# Shaping an antibody interface against a bacterial DUF2795 protein

The target was a bacterial DUF2795 domain-containing protein, possibly one domain of it: MSDELLDQAMLFEVVENQLADNYPKQVTETLMRLRMTGHSREEAIELIACALAPEMIDVIEHQQSFNLDRYAGHLAQLPETPWLTDEE

The starting binder was an antibody Fv: VH: EVQLVESGGGLVQPGGSLRLSCVASGLTFEGYAMSWVRQAPGKGLEWVSAIIPDILLIYYSDSVKGRFTISRDSSMNTLYLQMDSLRVEDTAVYFCARSPISARGRVFFIVDYFDYWGQGTLVTVSS VL: QSVVTQPPSVSAAPGQKVTISCSGGSFIGGNNYVSWYQQLPGTAPKLLIYDNNKRPSGIPDRFSGSKSGTSATLDITGLQTGDEADYYCGTGDSSRNSGVFGGGTKLTVL

Predicted complex (target, then binder):
Amino acid sequence: MSDELLDQAMLFEVVENQLADNYPKQVTETLMRLRMTGHSREEAIELIACALAPEMIDVIEHQQSFNLDRYAGHLAQLPETPWLTDEE
Amino acid sequence: EVQLVESGGGLVQPGGSLRLSCVASGLTFEGYAMSWVRQAPGKGLEWVSAIIPDILLIYYSDSVKGRFTISRDSSMNTLYLQMDSLRVEDTAVYFCARSPISARGRVFFIVDYFDYWGQGTLVTVSS
Amino acid sequence: QSVVTQPPSVSAAPGQKVTISCSGGSFIGGNNYVSWYQQLPGTAPKLLIYDNNKRPSGIPDRFSGSKSGTSATLDITGLQTGDEADYYCGTGDSSRNSGVFGGGTKLTVL
Repeated sequence: MSDELLDQAMLFEVVENQLADNYPKQVTETLMRLRMTGHSREEAIELIACALAPEMIDVIEHQQSFNLDRYAGHLAQLPETPWLTDEE
Repeated sequence: EVQLVESGGGLVQPGGSLRLSCVASGLTFEGYAMSWVRQAPGKGLEWVSAIIPDILLIYYSDSVKGRFTISRDSSMNTLYLQMDSLRVEDTAVYFCARSPISARGRVFFIVDYFDYWGQGTLVTVSS
Repeated sequence: QSVVTQPPSVSAAPGQKVTISCSGGSFIGGNNYVSWYQQLPGTAPKLLIYDNNKRPSGIPDRFSGSKSGTSATLDITGLQTGDEADYYCGTGDSSRNSGVFGGGTKLTVL
């Protein structure tokens, strides 16, 4: 069994589902922005997954409602990830 | 009153399509997983698909993967099941059910137990 | 895929006790918790037991569950004619991110 609650493949699948659903719209908008500023699609998905991971942990592990405002705020800061400093 | 109400069932030929809906009132999808569970006439319960609507984490049983698509509306009160390429063996009553999400040890369960169930909608696939 | 097995039927007289088993190797063992459902004729399933042995509000204490090793049981005491139904055990399958049900047990109250 995996030693981690979330794995990278699960995070990437969720990002792809958000893109396919166009919800939240900020995910598609962020992908487009990162691509236009020099990131490959794969790099952009990885960056978006960094914003997604703490939100998924809150939903899955802590049984909390999804915090769209916090997710959108983190997406807007990409490629910077200040929420992932030493706390990981 | 807490309710889940399915609709969209009917008679369809093999190879056809149907779209099922499940409308919730008095309960929330937030922080939960939602599932479709089916029961062929005279048979047992079979889990079909689940979604965590908040984050769009989605899983399917092997028997329906590639043919069925689970989704929900943006207001988080309606669950859908788009059923394509229907087969005779898909004939069943389809239930909408809610499950808490659990993390125990190093694993999580998108499906744990079903605390609320709808009354079901019948899908019949027949020539 | 592992099979989750229940006896196809059980019967007992009103007032008696019945035990319904649920066996499933890796599905029942480990971190997997077992739930139980009652399905009265022509109706949707209803949750009786979750987390192996917990009752939701409104379920009388004559319904009880337990889990040991790779097997779980539902005990029903003080049988009533209204208990005549199909009973299913269920569990999650973390390796396939899915749900699994036992085959069901028809309870007849004679």

The site combined hydrophobic helical residues (M10, V14, M56, V59, I60), a polar patch (N17, Q18, D21) and a loop running from Q63 to F66. The antibody engaged it mainly through CDR-H2 and CDR-H3. Target residues carry no prefix here, H: and L: denote the heavy and light chains, and numbering is sequential along each chain. Nothing was measured at the bench; all structures and effects on binding were computed.

## The hydrophobic face and its margins

The first mutant, H:I55L, came out behind the starting design in the prediction. The isoleucine had nestled against M56, V59, I60 and F66, whereas the leucine version could not be placed reliably. As the two residues are isomers, shape probably mattered more than hydrophobicity alone.

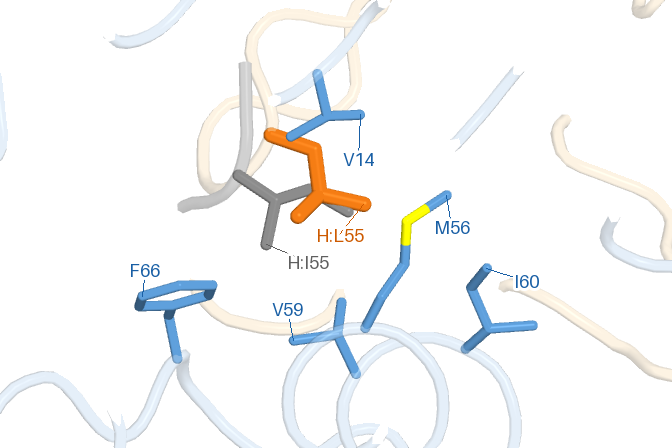
H:I55L beside V14, M56, V59, I60 and F66, with the old side chain gray, the new one orange and target residues blue. In every panel, a dashed line is a polar contact in that particular model; the discussion ignores those that don't recur across predictions.

H:V107A left predicted binding essentially unchanged. Valine and alanine both merely grazed L5, so shortening this CDR-H3 side chain seemed to sacrifice little, although H:R106 lost its packing against D3. The starting design remained the running best.

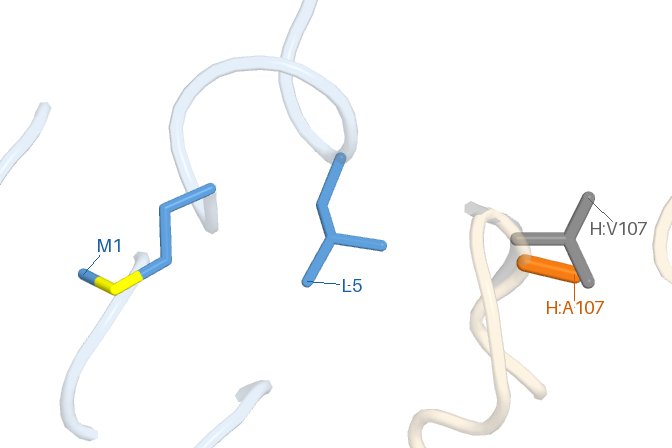
H:V107A with target residues M1 and L5.

H:Y59L also came out level in the prediction and was not kept. The CDR-H2 tyrosine had brushed M10, while leucine made no lasting contact. Elsewhere, H:I55 gained a backbone hydrogen bond to Q18, and H:R106 stopped packing against D3.

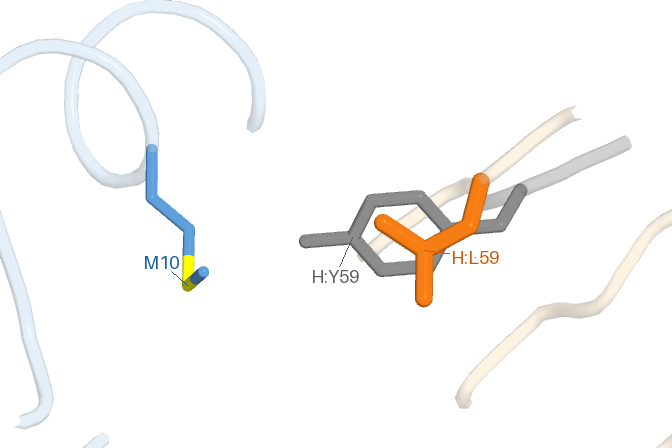
H:Y59L near target residue M10.

The predicted effect of H:L57W was strongly negative. Leucine had rested on M10 and V14, but with tryptophan no dependable binding arrangement emerged. The rigid indole was probably too bulky for that space.

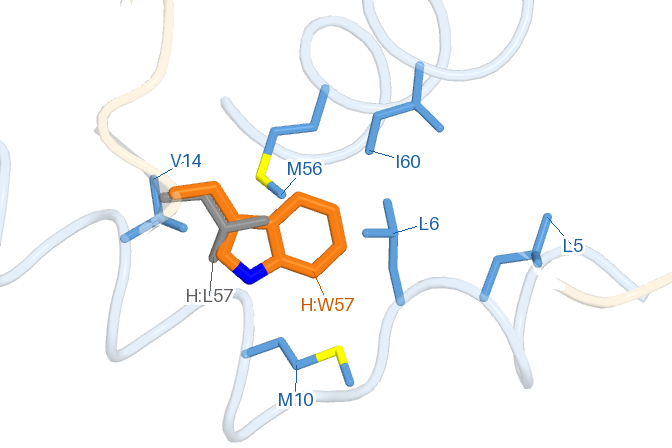
H:L57W among M10, V14, M56 and I60.

The double mutant H:D54K with H:R106Q was expected to be a much weaker binder. Aspartate had lain against F66 and arginine had formed a salt bridge with D3; the mutant's placement was uncertain. One change reversed a charge and the other removed one, and their effects could not be separated here.

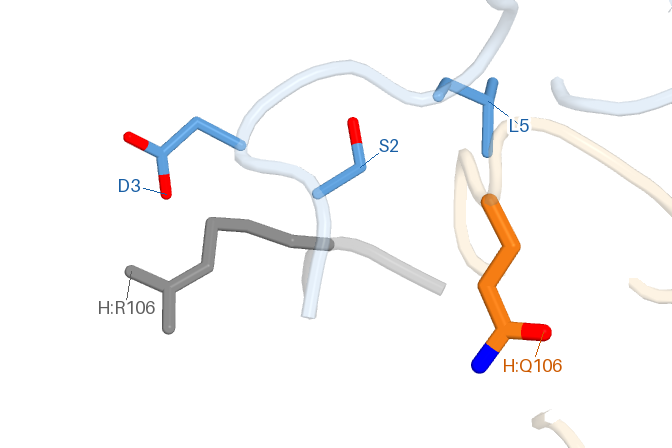
H:R106Q laid onto the earlier design's pose, with S2, D3 and L5.

H:L57M fell behind in the prediction. Methionine preserved leucine's contacts with M10 and V14 and also reached M56, while the packing of H:R106 on D3 disappeared. Together with the tryptophan result, this suggested that leucine's compact shape suited the position better than added reach.

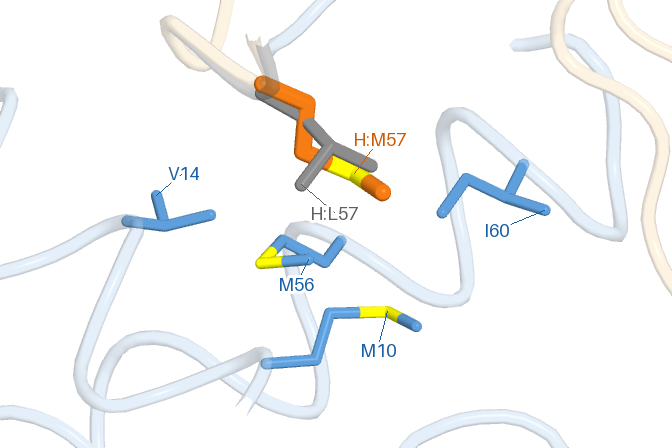
H:L57M beside M10, V14, M56 and I60.

## The F66 loop and the neighbouring helices

H:D54M had a large negative predicted effect. Aspartate had contacted F66, but the methionine mutant yielded no trustworthy complex. Like the earlier lysine, methionine removed the carboxylate, hinting that an acidic group suited this spot.

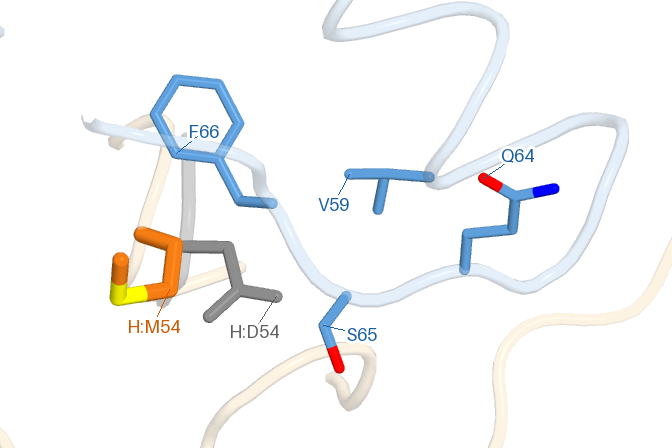
H:D54M with V59, Q64, S65 and F66.

H:Y59F came out ahead in the prediction and became the running best. The change removed only a hydroxyl, and either ring made just a glancing contact with M10, while H:R106 again lost its packing on D3. These contacts did not explain the gain.

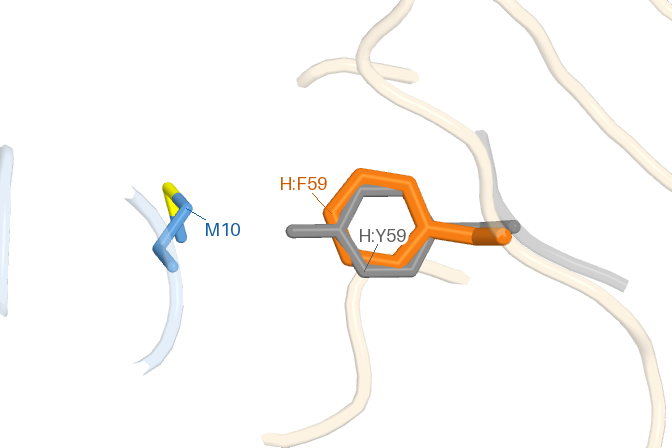
H:Y59F next to target residue M10.

Combining H:F59N with H:I101V put the design far behind in the prediction. Asparagine gave up the light touch on M10, whereas valine retained isoleucine's contact with I60 and backbone hydrogen bond to Q63. Both changes reduced hydrophobic surface, and either might have been responsible.

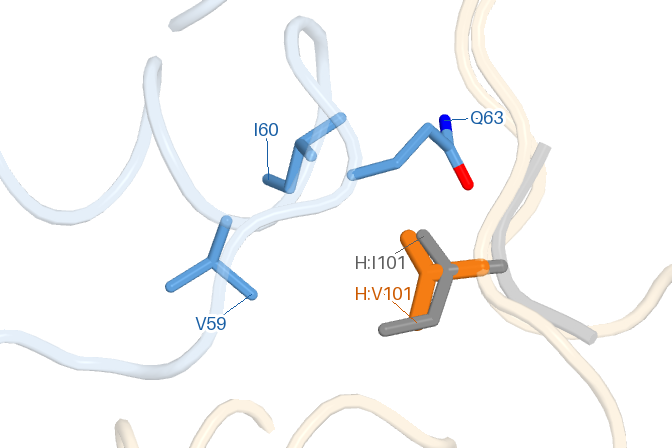
H:I101V beside V59, I60 and Q63.

The mutant carrying H:D54E and H:Y113P was expected to be a stronger binder, and both changes joined H:Y59F in the running best. Glutamate stayed against F66 and added a hydrogen bond to its backbone, plausibly because an extra methylene extended the carboxylate's reach. H:F59 also settled onto M10. Neither tyrosine nor proline at H:113, in CDR-H3, held a steady target contact, but proline could have influenced the loop's shape, so the gain belonged to the pair.

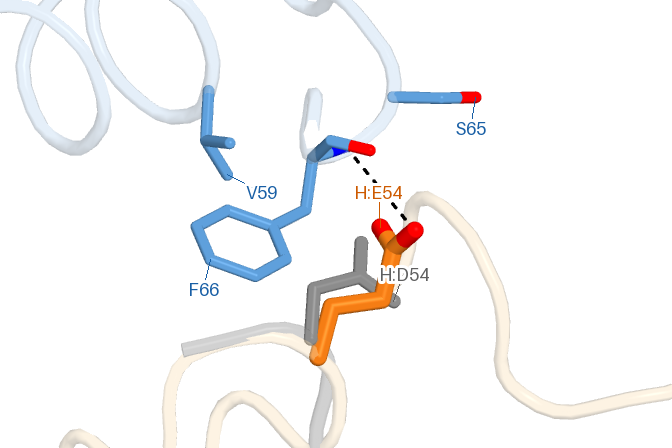
H:D54E with V59, S65 and F66.

## CDR-H3 and the polar edges

For H:I101L the predicted effect was negative. The backbone hydrogen bond to Q63 survived, but the side chain shifted from I60 to V59. H:A103 also lost contact with I60, although H:I55 gained it. Isoleucine's shape may have seated CDR-H3 better on this helix.

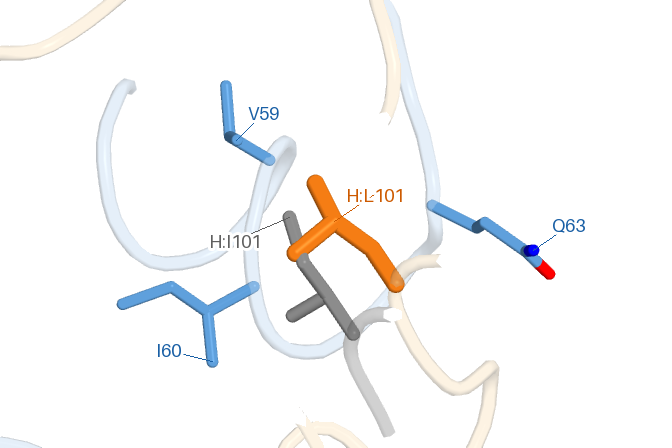
H:I101L near V59, I60 and Q63.

H:R106V made no appreciable difference to predicted binding and was not adopted. In the running best, arginine lay against D3 and E4 and formed a salt bridge with E4; valine kept only the D3 contact. The bridge apparently contributed little, as is common when water competes for charged groups.

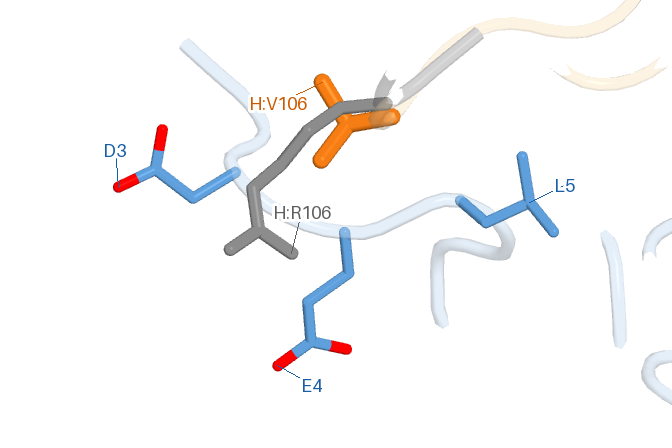
H:R106V alongside D3, E4 and L5.

H:L56T together with H:I58V gave a binder expected to be much weaker. Threonine kept the packing and backbone hydrogen bond at N17 but lost leucine's contacts with Q18 and D21. At H:58, both residues only skimmed E13 and N17. Elsewhere, H:R72 and H:S74 gained contact with Y23, and H:A103 left I60. Reduced coverage at H:56 seemed the likelier cause, though no mutant isolated it.

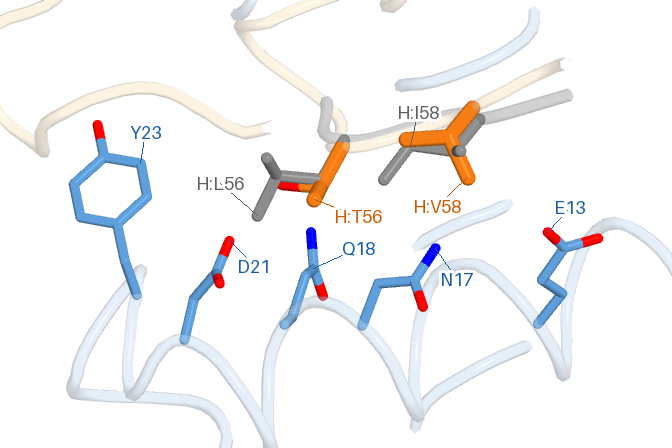
H:L56T and H:I58V with E13, N17, Q18, D21 and Y23.

With H:R106N the prediction was about the same, and the running best stood. Asparagine only brushed E4 and L5, giving up arginine's packing and salt bridge. This reinforced the inference that the positive charge was dispensable.

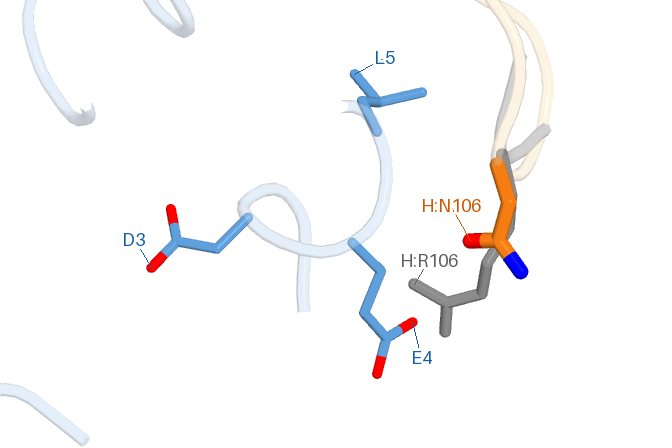
H:R106N near D3, E4 and L5.

## Around I60 and the adjoining loop

H:I52W had a positive predicted effect and was carried into the running best. Isoleucine at this CDR-H2 position had reached only I60, whereas tryptophan spread across M56, V59 and I60, suggesting room for a broad ring on these nonpolar side chains. Nearby, H:I55 exchanged V59 for V14 and gained a backbone hydrogen bond to Q18. The packing of H:F59 on M10 and of H:A103 on I60 was lost.

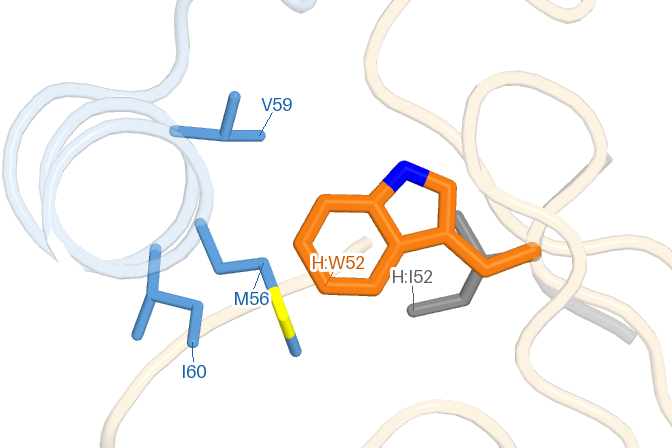
H:I52W beside M56, V59 and I60.

H:F108L was neutral in the prediction and was not retained. Leucine contacted M10 and I60 just as phenylalanine had, so aromaticity seemed unnecessary. H:L56 gained contact with Q18, while H:I101 parted from I60 and H:R106 from E4.

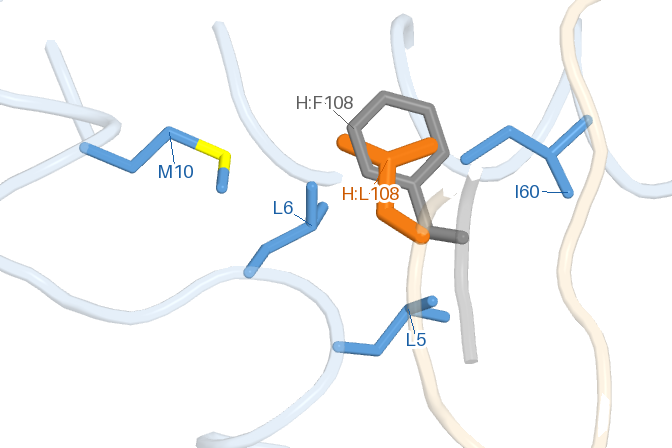
H:F108L among L5, L6, M10 and I60.

H:E54S was expected to be a weaker binder than the running best. Serine still lay against F66 but lacked glutamate's contact with S65 and its hydrogen bond to the F66 backbone. Although polar, it was probably too short to supply them.

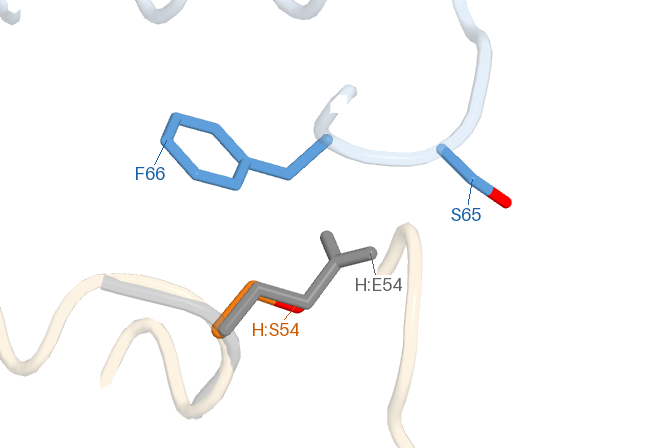
H:E54S with target residues S65 and F66.

The prediction placed H:E54P far behind. Proline, whose side chain cannot form hydrogen bonds, traded glutamate's hold on S65 and F66 for faint contacts with Y23 and F66, and may also have strained CDR-H2. H:E30 gained packing and a hydrogen bond at S65, but H:I101 lost I60 and H:R106 lost E4.

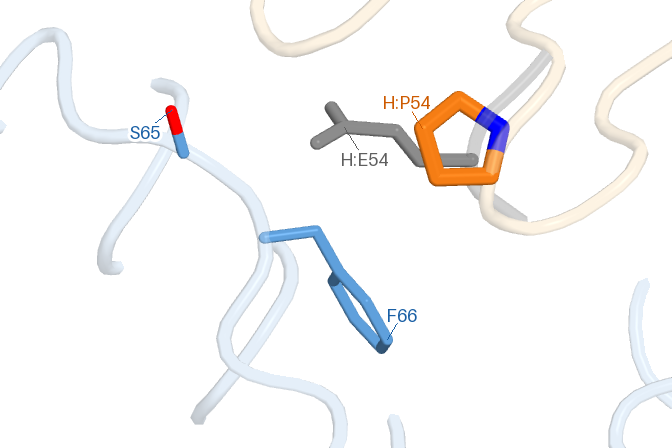
H:E54P next to S65 and F66.

## The interface as a whole

The best design overall carried H:I52W, H:D54E, H:Y59F and H:Y113P. Its interface was modelled with confidence, and it came out far ahead of the start in the prediction.

Its sequence was: VH: EVQLVESGGGLVQPGGSLRLSCVASGLTFEGYAMSWVRQAPGKGLEWVSAIWPEILLIFYSDSVKGRFTISRDSSMNTLYLQMDSLRVEDTAVYFCARSPISARGRVFFIVDPFDYWGQGTLVTVSS VL: QSVVTQPPSVSAAPGQKVTISCSGGSFIGGNNYVSWYQQLPGTAPKLLIYDNNKRPSGIPDRFSGSKSGTSATLDITGLQTGDEADYYCGTGDSSRNSGVFGGGTKLTVL

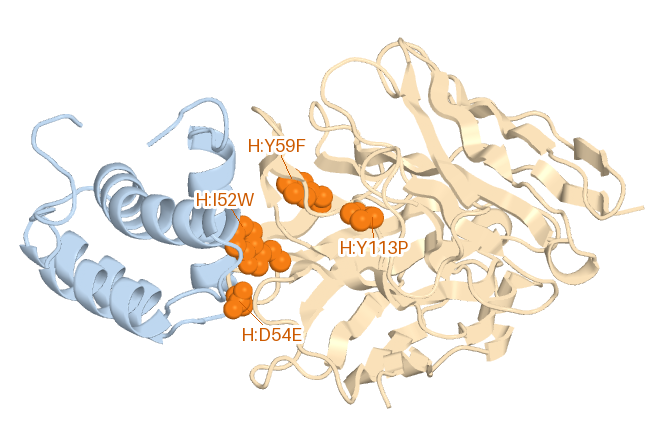
The final complex, with the target pale blue, the binder pale orange and side chains that differ from the start as orange spheres.

The predictions favored a binder that covered the target's hydrophobic helices with closely fitted CDR-H2 side chains: a broad tryptophan at H:52 over M56, V59 and I60, isoleucine at H:55 against V14, M56 and F66, and leucine at H:57 on M10 and V14. At the borders they favored an acidic residue at H:54, with glutamate reaching the F66 backbone, and probably leucine at H:56 across N17 and D21, where framework residue H:R72 kept a salt bridge to D21. Phenylalanine was preferred at H:59, for unclear reasons. In CDR-H3, isoleucine suited H:101, either phenylalanine or leucine served at H:108, and H:106 and H:107 tolerated smaller residues.

The predictions argued against losing the carboxylate at H:54, lengthening or enlarging H:57, and treating leucine as interchangeable with isoleucine at H:55 or H:101. Added bulk was favored only where the target appeared to have hydrophobic surface left to cover.